Mutating an antibody Fv against a DUF1653 protein

The target was a small DUF1653 domain-containing protein. Its site was built mostly of strands and loops, with aromatic side chains set among charged ones.

Target sequence: MNLPAPAVPGIYRHYKGQRYRVLGTARHSETLEPMVVYQALYGEHGLWVRPAAMFAETVDLHGTPTARFALEQAEADPAGNTPAPAGMNP

Starting Fv: VH: EVQLVQSGAEVKKPGASVKVSCKASGYTFTSYGMHWVRQAPGQGLEWIGGIIPRNGNTFYRRKFQGRVTMTADTSTSTVYMELSSLRSEDTAVYYCARNRNYDSNAFAYWGQGTLVTVSS VL: DVQVTQSPSSLSASVGDRVTITCRSSQSTDPHPGVSTVSWYLHKPGKAPQLLIYEGLVRASGVPDRFSGSGSGTDFTLTISSLQPEDFATYYCQQSSRRSSTFGQGTKVEIK

Here is the predicted structure of the unmutated complex.
């Protein structure tokens, strides 16, 4: 598959300071767009999805290119090839 | 390139309805929400509501509920906003606006605006 | 409903001045921008609004680097580090969620 490398599962820090756990990358069932599945490590630990290109982007903070999500700790892939749960809002 | 092209200016009498169209191009129409914002003369920007074209779900500011209807036609990539029971205070420029992406609530792309004038 | 108040309502400044506009919301933004967030727009008569800052902090594509956003929770600030003649306009902050949006009343910036 000639797609961008999937986001490494693990703990990421969002540029606003909150931490998230990336569970894996899924495909959008209608558009085939790669979607990073991640979990908030605050609040109710909700699940989120975001296009992989947006997850991997840099943002312009006061003229400084900054990772939207910076990997802090890689984690081993959970058990095999099971995709992240589908069915989160579009 | 993303473009939002709105229908032309309208002149209406009080009590009538107006339907403004917003034709989208340059992106996957069903992947992004569309919003409507107006500005009356001498006033600030006022959000009216939005629609999710993929499923037709709508959400309206409370003051417009009962008077506004938004629809989407995916075959023509067009969103419509209909405002009924028009009053003179509904005179405004009406804009359609697309959010930046589906998990960002900023309006990155705007139509050119449609002047709606309500007068006796 | 969320109430959003800008300060000041208007200001006059000279070219080269640093300008600061504040935005206070009646509800705190959620840390995740998909729940709620603050954005800033520039609006000139006869033109569509232009997005300047999204997610409170991030400069939109093509926006000059003299524009910056800061803040969190209920309080947000737009800064223009060196005002240019083309920056006279009305500026709006907006707090929005998935199903709701509120604009502030606007701040008119006039060049002396």
């Amino acid at each position: 598959m000639n797609l961008p490398a999937p986001a490494v599962p693990g703990i990421y820090r969002h540029y606003k300071g909150q931490r998230y756990r990336v569970l894996g990358t899924a495909r959008h069932s209608e558009t085939l767009e790669p979607m990073v599945v991640y979990q908030a490590l605050y609040g109710e630990h909700g699940l989120w999805v975001r296009p992989a290109a947006m997850f991997a982007e840099t943002v312009d903070l006061h003229g400084t290119p900054t990772a939207r999500f910076a990997l802090e700790q890689a984690e081993a892939d959970p058990a095999g090839n099971t995709p992240a749960p589908a069915g989160m809002n579009p | 390139e993303v473009q939002l092209v709105q229908s032309g200016a309208e002149v209406k009498k009080p009590g009538a309805s107006v339907k403004v169209s917003c034709k989208a191009s340059g992106y996957t129409f069903t992947s992004y929400g569309m919003h409507w914002v107006r500005q009356a003369p001498g006033q600030g920007l006022e959000w009216i509501g939005g629609i999710i074209p993929r499923n037709g779900n709508t959400f309206y500011r409370r003051k417009f509920q009962g008077r506004v209807t938004m629809t989407a036609d995916t075959s023509t990539s067009t969103v419509y906003m209909e405002l009924s029971s028009l009053r003179s205070e509904d005179t405004a420029v009406y804009y359609c606006a697309r959010n930046r992406n589906y998990d960002s609530n900023a309006f990155a792309y705007w139509g050119q605006g449609t002047l709606v004038t309500v007068s006796s | 409903d969320v109430q959003v108040t800008q300060s000041p309502s208007s200001l006059s400044a000279s070219v080269g001045d640093r300008v600061t506009i504040t935005c206070r919301s009646s509800q705190s933004t959620d840390p995740h921008p998909g729940v709620s967030t603050v954005s800033w727009y520039l609006h000139k008569p006869g033109k569509a609004p232009q997005l300047l800052i999204y997610e409170g902090l991030v400069r939109a594509s093509g926006v000059p680097d003299r524009f910056s956003g800061s803040g969190s929770g209920t309080d947000f600030t737009l800064t223009i580090s060196s005002l240019q003649p083309e920056d006279f306009a009305t500026y709006y902050c907006q707090q929005s969620s998935r199903r709701s949006s509120t604009f502030g009343q606007g701040t008119k910036v006039e060049i002396k």

All structures and outcomes here came from computation, and none was measured. Binder residues carry HC or LC for the heavy or light chain and are numbered sequentially along each; unprefixed residues belong to the target.

In the starting model, CDR-L1 lay against Tyr20, Tyr38, Tyr42 and Trp48, while CDR-L2 spanned Tyr15, Lys16, Val59 and Asp60. CDR-H3 covered Pro51 and Met54 and formed salt bridges to Arg50 and Glu57.

The first variant, LC P31L, ranked about the same as the start. The CDR-L1 proline had rested on Gln18 and Tyr42. Leucine kept only Tyr42, at no evident cost.

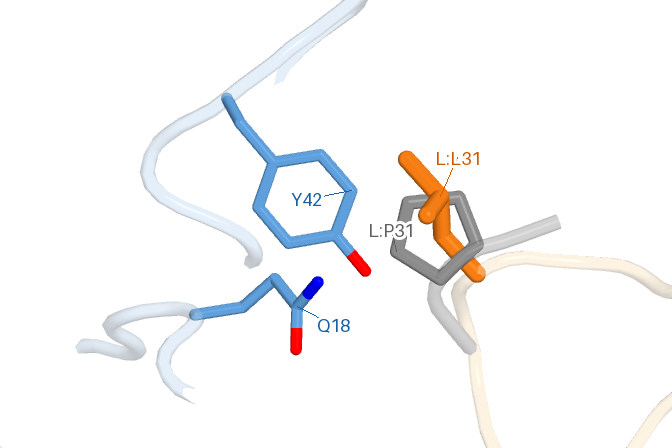
LC P31L beside Gln18 and Tyr42, with the old side chain gray, the new one orange and target residues blue. In every panel, a dashed line is a polar contact in that particular model; the description keeps to bonds found in a majority of the models.

Pairing HC Y102R with LC V35A also left the ranking unchanged. In CDR-H3, arginine traded tyrosine's packing on Met35 and Pro51 for a Glu33 salt bridge and contact with Met54. In CDR-L1, alanine fell short of Trp48, while LC Pro33 picked up His14. Gains and losses may have cancelled.

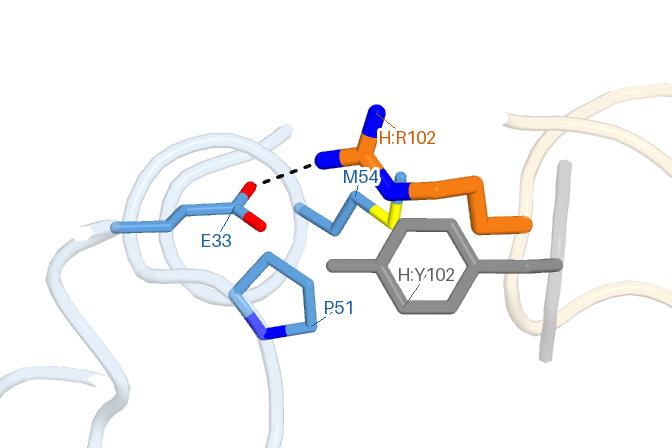
HC Y102R near Glu33, Pro51 and Met54, with the old binder laid onto the new pose.

HC N101P with LC E55L ranked worse. The asparagine had lain against Met54, and the CDR-L2 glutamate had hydrogen-bonded to Tyr15 and Lys16 and paired with Arg68. The variant could not be placed reliably, so either the lost charge or proline's constraint on CDR-H3 could have been responsible.

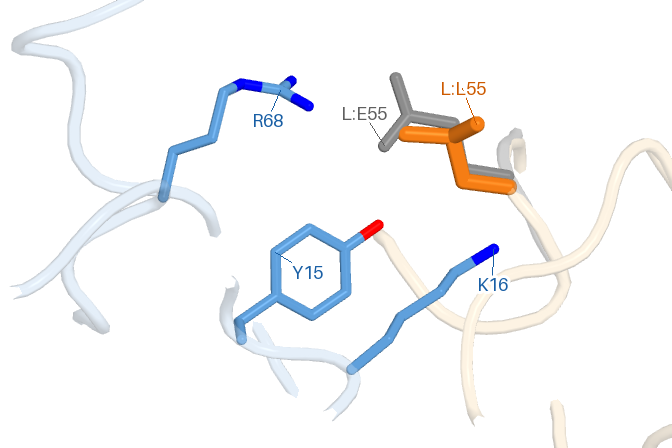
LC E55L overlaid on the earlier pose, near Tyr15, Lys16 and Arg68.

LC P31T with LC E55R likewise ranked worse and gave no dependable pose. A positive charge facing Lys16 and Arg68 would plausibly be repelled, though threonine's share of the loss was not separated out.

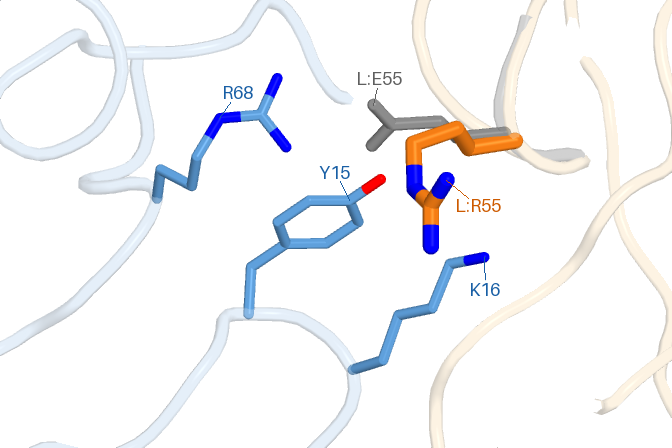
LC E55R overlaid on the earlier pose, near Tyr15, Lys16 and Arg68.

LC P31V ranked level with the start, which remained the running best. Compact, nonpolar valine reproduced proline's packing on Gln18 and Tyr42, suggesting that the ring itself was dispensable.

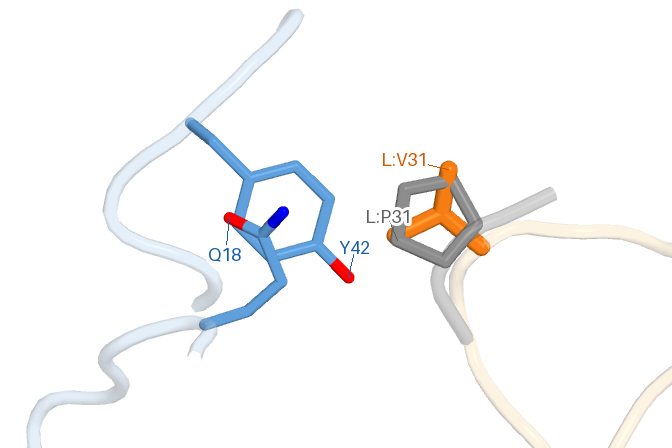
LC P31V beside Gln18 and Tyr42.

HC Y102R with LC G56D ranked better and became the running best. Arginine again exchanged Met35 and Pro51 for Glu33 and Met54, and LC Pro33 again met His14. Where glycine had made no lasting contact, the CDR-L2 aspartate packed against Lys16 and formed a salt bridge with it, while LC Glu55 and LC Leu57 lost contacts with that lysine. The Lys16 charge pair was a likely contributor, but this variant, unlike the earlier arginine one, also retained LC Val35.

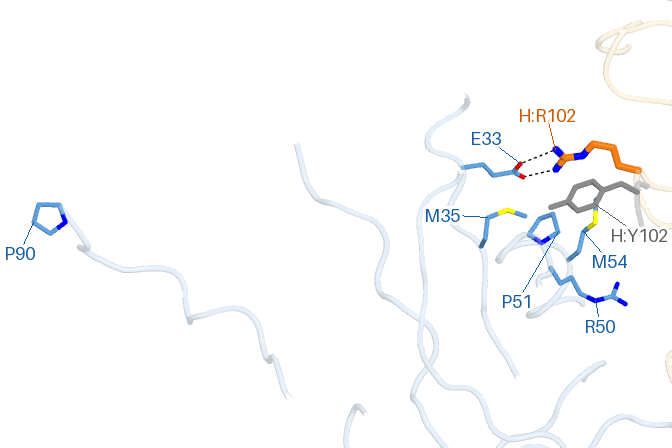
HC Y102R among Glu33, Met35, Arg50, Pro51 and Met54.

On that background, HC R102P made no real difference to the ranking. Proline stayed against Met54 but gave up the Glu33 salt bridge.

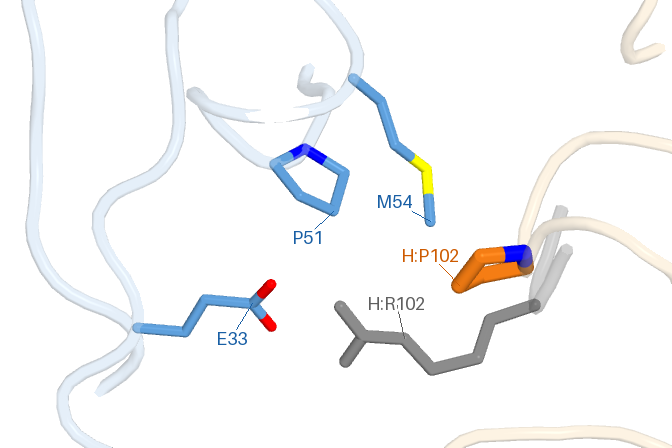
HC R102P near Glu33, Pro51 and Met54.

HC R102G ranked about the same too, although glycine held neither Glu33 nor Met54. Elsewhere, LC Glu55 regained its backbone hydrogen bond with Lys16 and LC Pro31 left Gln18. The arginine stayed in the running best, but seemed to contribute little at this stage.

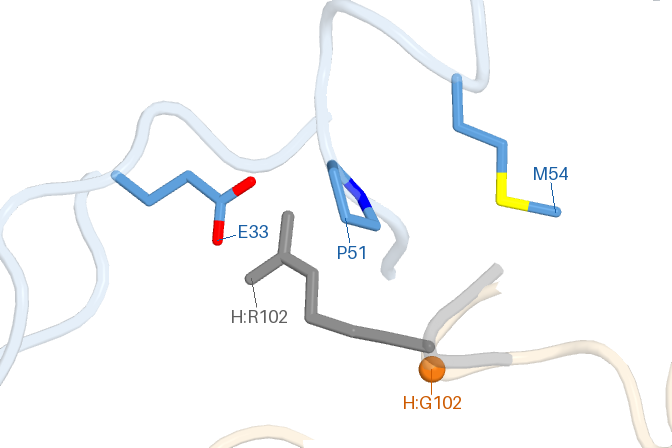
HC R102G near Glu33, Pro51 and Met54.

The CDR-L1 mutations LC P33T and LC T37H together ranked worse. Proline had sat against His14, and the original threonine had only grazed Lys16. With no trustworthy pose for the variant, a loosened loop or crowding by histidine remained guesses.

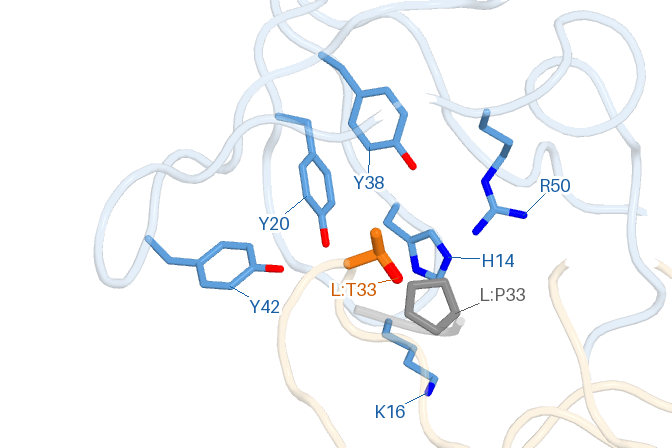
LC P33T overlaid on the earlier pose, near His14, Lys16, Tyr20, Tyr38, Tyr42 and Arg50.

HC R102K with HC D103N ranked worse. Lysine preserved the Glu33 salt bridge but left Met54, whereas asparagine kept Met54 but lost the salt bridge to Arg50. LC Val58 also gained contact with Leu61. Since HC position 102 had just tolerated glycine, neutralizing the aspartate was the likelier cause.

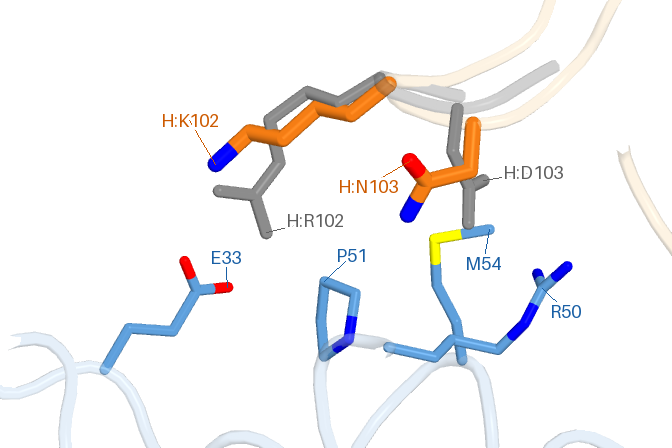
HC R102K and HC D103N near Glu33, Arg50, Pro51 and Met54.

LC V58A ranked far better and was carried forward. Valine had touched Tyr15 and Val59, and alanine kept only Val59. Across the interface, however, HC Asp103 now packed against Arg50 and added a salt bridge to Arg68. Trimming CDR-L2 may have let the Fv settle so that the aspartate reached both arginines.

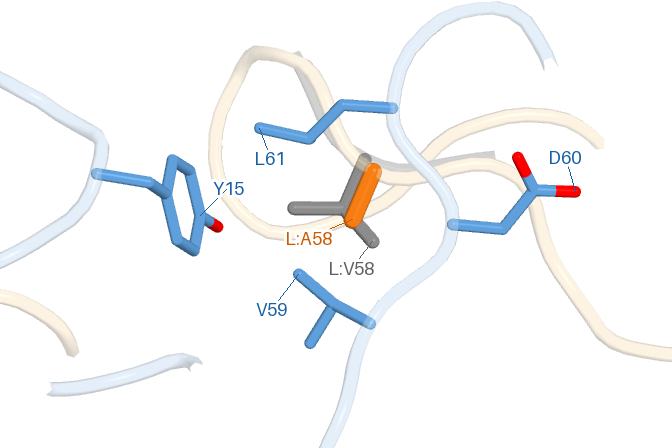
LC V58A beside Tyr15, Val59, Asp60 and Leu61.

Adding LC P31D and LC R98I ranked better again, giving a new running best. Aspartate merely brushed Lys16, Gln18 and Tyr42, but its neighbours gained backbone hydrogen bonds, LC Thr29 with Lys16 and LC Asp30 with Gln18. LC Glu55 also switched a hydrogen bond from Tyr15 to His14. Removing proline perhaps freed the loop to adjust. Neither residue at LC position 98, in CDR-L3, engaged the target steadily, though an indirect effect remained possible.

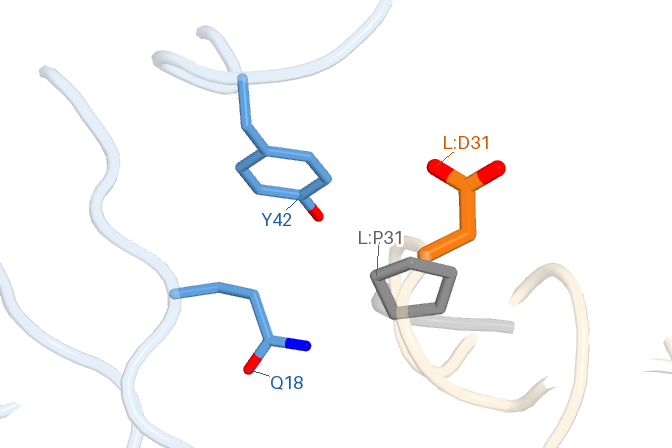
LC P31D beside Gln18 and Tyr42.

HC R102N ranked far worse. Asparagine held Met54 but lost Glu33, and the adjacent HC Asn101 lost a hydrogen bond it had by then formed with Glu57. Proline and glycine had shed the same salt bridge harmlessly, so that loss alone was an incomplete explanation; the position may have mattered more in the newer background.

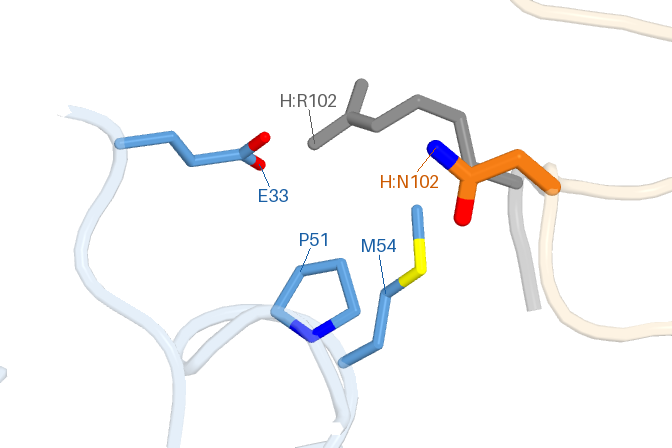
HC R102N near Glu33, Pro51 and Met54.

HC D103T combined with the reversion LC A58V also ranked far worse. Threonine kept Met54 but offered only a hydrogen bond to Arg50 in place of the salt bridges to Arg50 and Arg68. Valine touched Tyr15, Val59 and Leu61, while hydrogen bonds to Glu57, Gln18 and His14 disappeared and the one to Tyr15 returned. Both the lost charge and the restored bulk probably hurt.

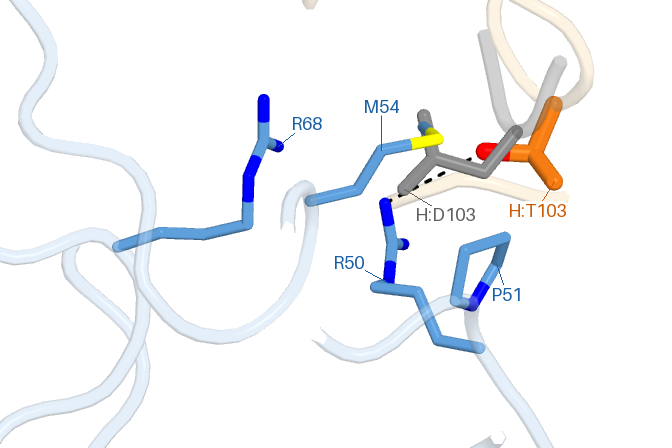
HC D103T near Arg50, Pro51, Met54 and Arg68.

With LC H32A, the design ranked far worse. Histidine had nestled among Tyr20, Tyr38 and Trp48, hydrogen-bonding to Tyr38 and Arg50 and making a backbone hydrogen bond with Tyr42. Alanine retained only Trp48, and new packing of LC Pro33 on Tyr20 did not compensate. This aromatic cluster appeared to suit a ring that could both pack and hydrogen-bond.

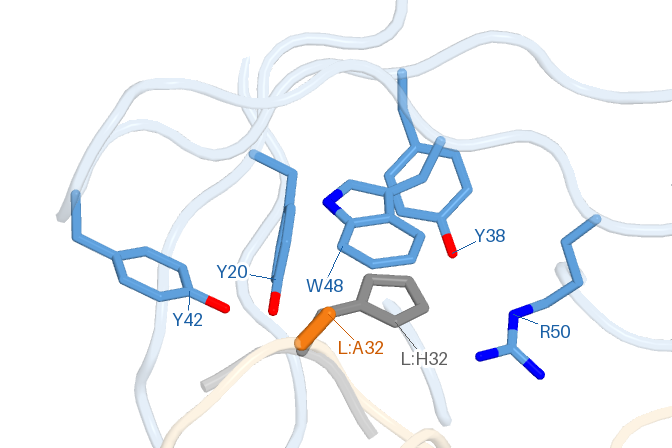
LC H32A among Tyr20, Tyr38, Tyr42, Trp48 and Arg50.

LC L57F ranked far worse, and its pose was uncertain. Leucine had leaned on Tyr15, where a larger, rigid ring may not have fitted.

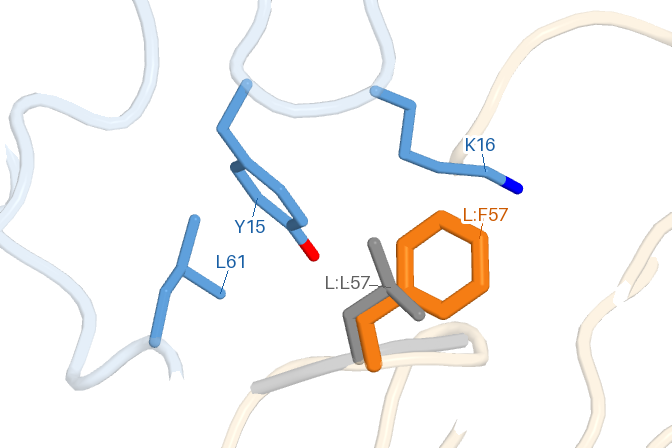
LC L57F overlaid on the earlier pose, near Tyr15, Lys16 and Leu61.

The variant carrying HC R102K and LC R59N ranked far worse. In CDR-L2, asparagine kept the backbone pairing and packing with Asp60 but lost the salt bridge. Lysine again held Glu33 without Met54, while HC Asn101 let go of Glu57 and HC Asp103 of Arg68. Either mutation could have carried the penalty.

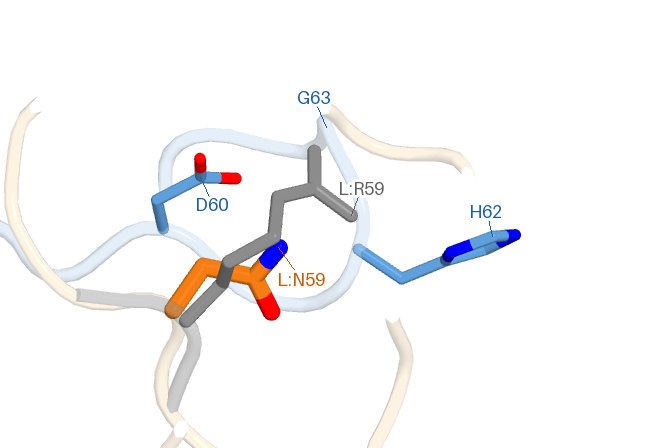
LC R59N beside Asp60, His62 and Gly63.

HC R102Y with LC D56I ranked far worse than the running best. Tyrosine lay against Met35, Val49 and Pro51 instead of Glu33 and Met54, and isoleucine scarcely reached Lys16. HC Asp103 gained a hydrogen bond to Tyr38 but lost packing, and HC Asn101 lost Glu57. Nonpolar contact seemed a poor substitute for the charge pairs.

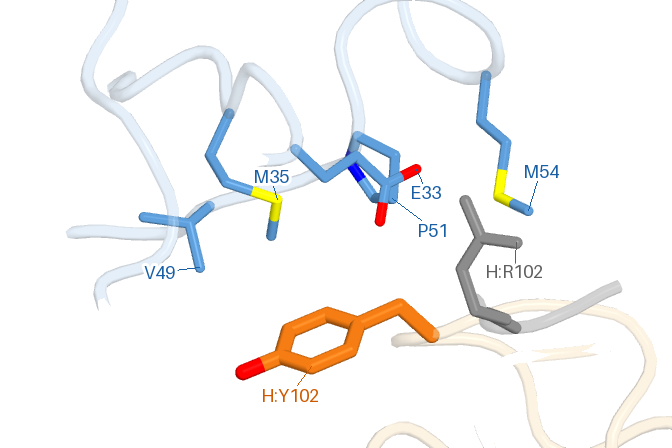
HC R102Y near Glu33, Met35, Val49, Pro51 and Met54.

The best design overall carried HC Y102R with LC P31D, G56D, V58A and R98I. It ranked far better than the start, and its interface was predicted with confidence.

Final Fv: VH: EVQLVQSGAEVKKPGASVKVSCKASGYTFTSYGMHWVRQAPGQGLEWIGGIIPRNGNTFYRRKFQGRVTMTADTSTSTVYMELSSLRSEDTAVYYCARNRNRDSNAFAYWGQGTLVTVSS VL: DVQVTQSPSSLSASVGDRVTITCRSSQSTDDHPGVSTVSWYLHKPGKAPQLLIYEDLARASGVPDRFSGSGSGTDFTLTISSLQPEDFATYYCQQSSIRSSTFGQGTKVEIK

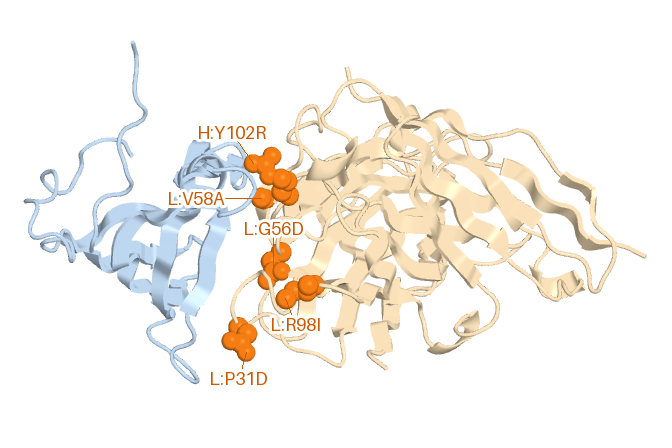
The final complex, with the target pale blue, the binder pale orange and the mutated side chains as orange spheres.

The predictions favored matched charges around an aromatic centre. Single mutations gave the clearest support for histidine at LC 32 among the tyrosines and Trp48, leucine at LC 57 against Tyr15, a small alanine at LC 58 and, in the final background, arginine at HC 102 facing Glu33. Paired mutations pointed less directly to acids at HC 103, LC 55 and LC 56, facing Arg50, Arg68 and Lys16, and to arginine at LC 59 opposite Asp60. LC 31 accepted varied side chains. The changes to avoid, by these predictions, were removing those complementary charges, truncating the histidine and adding bulk to CDR-L2 beside Tyr15.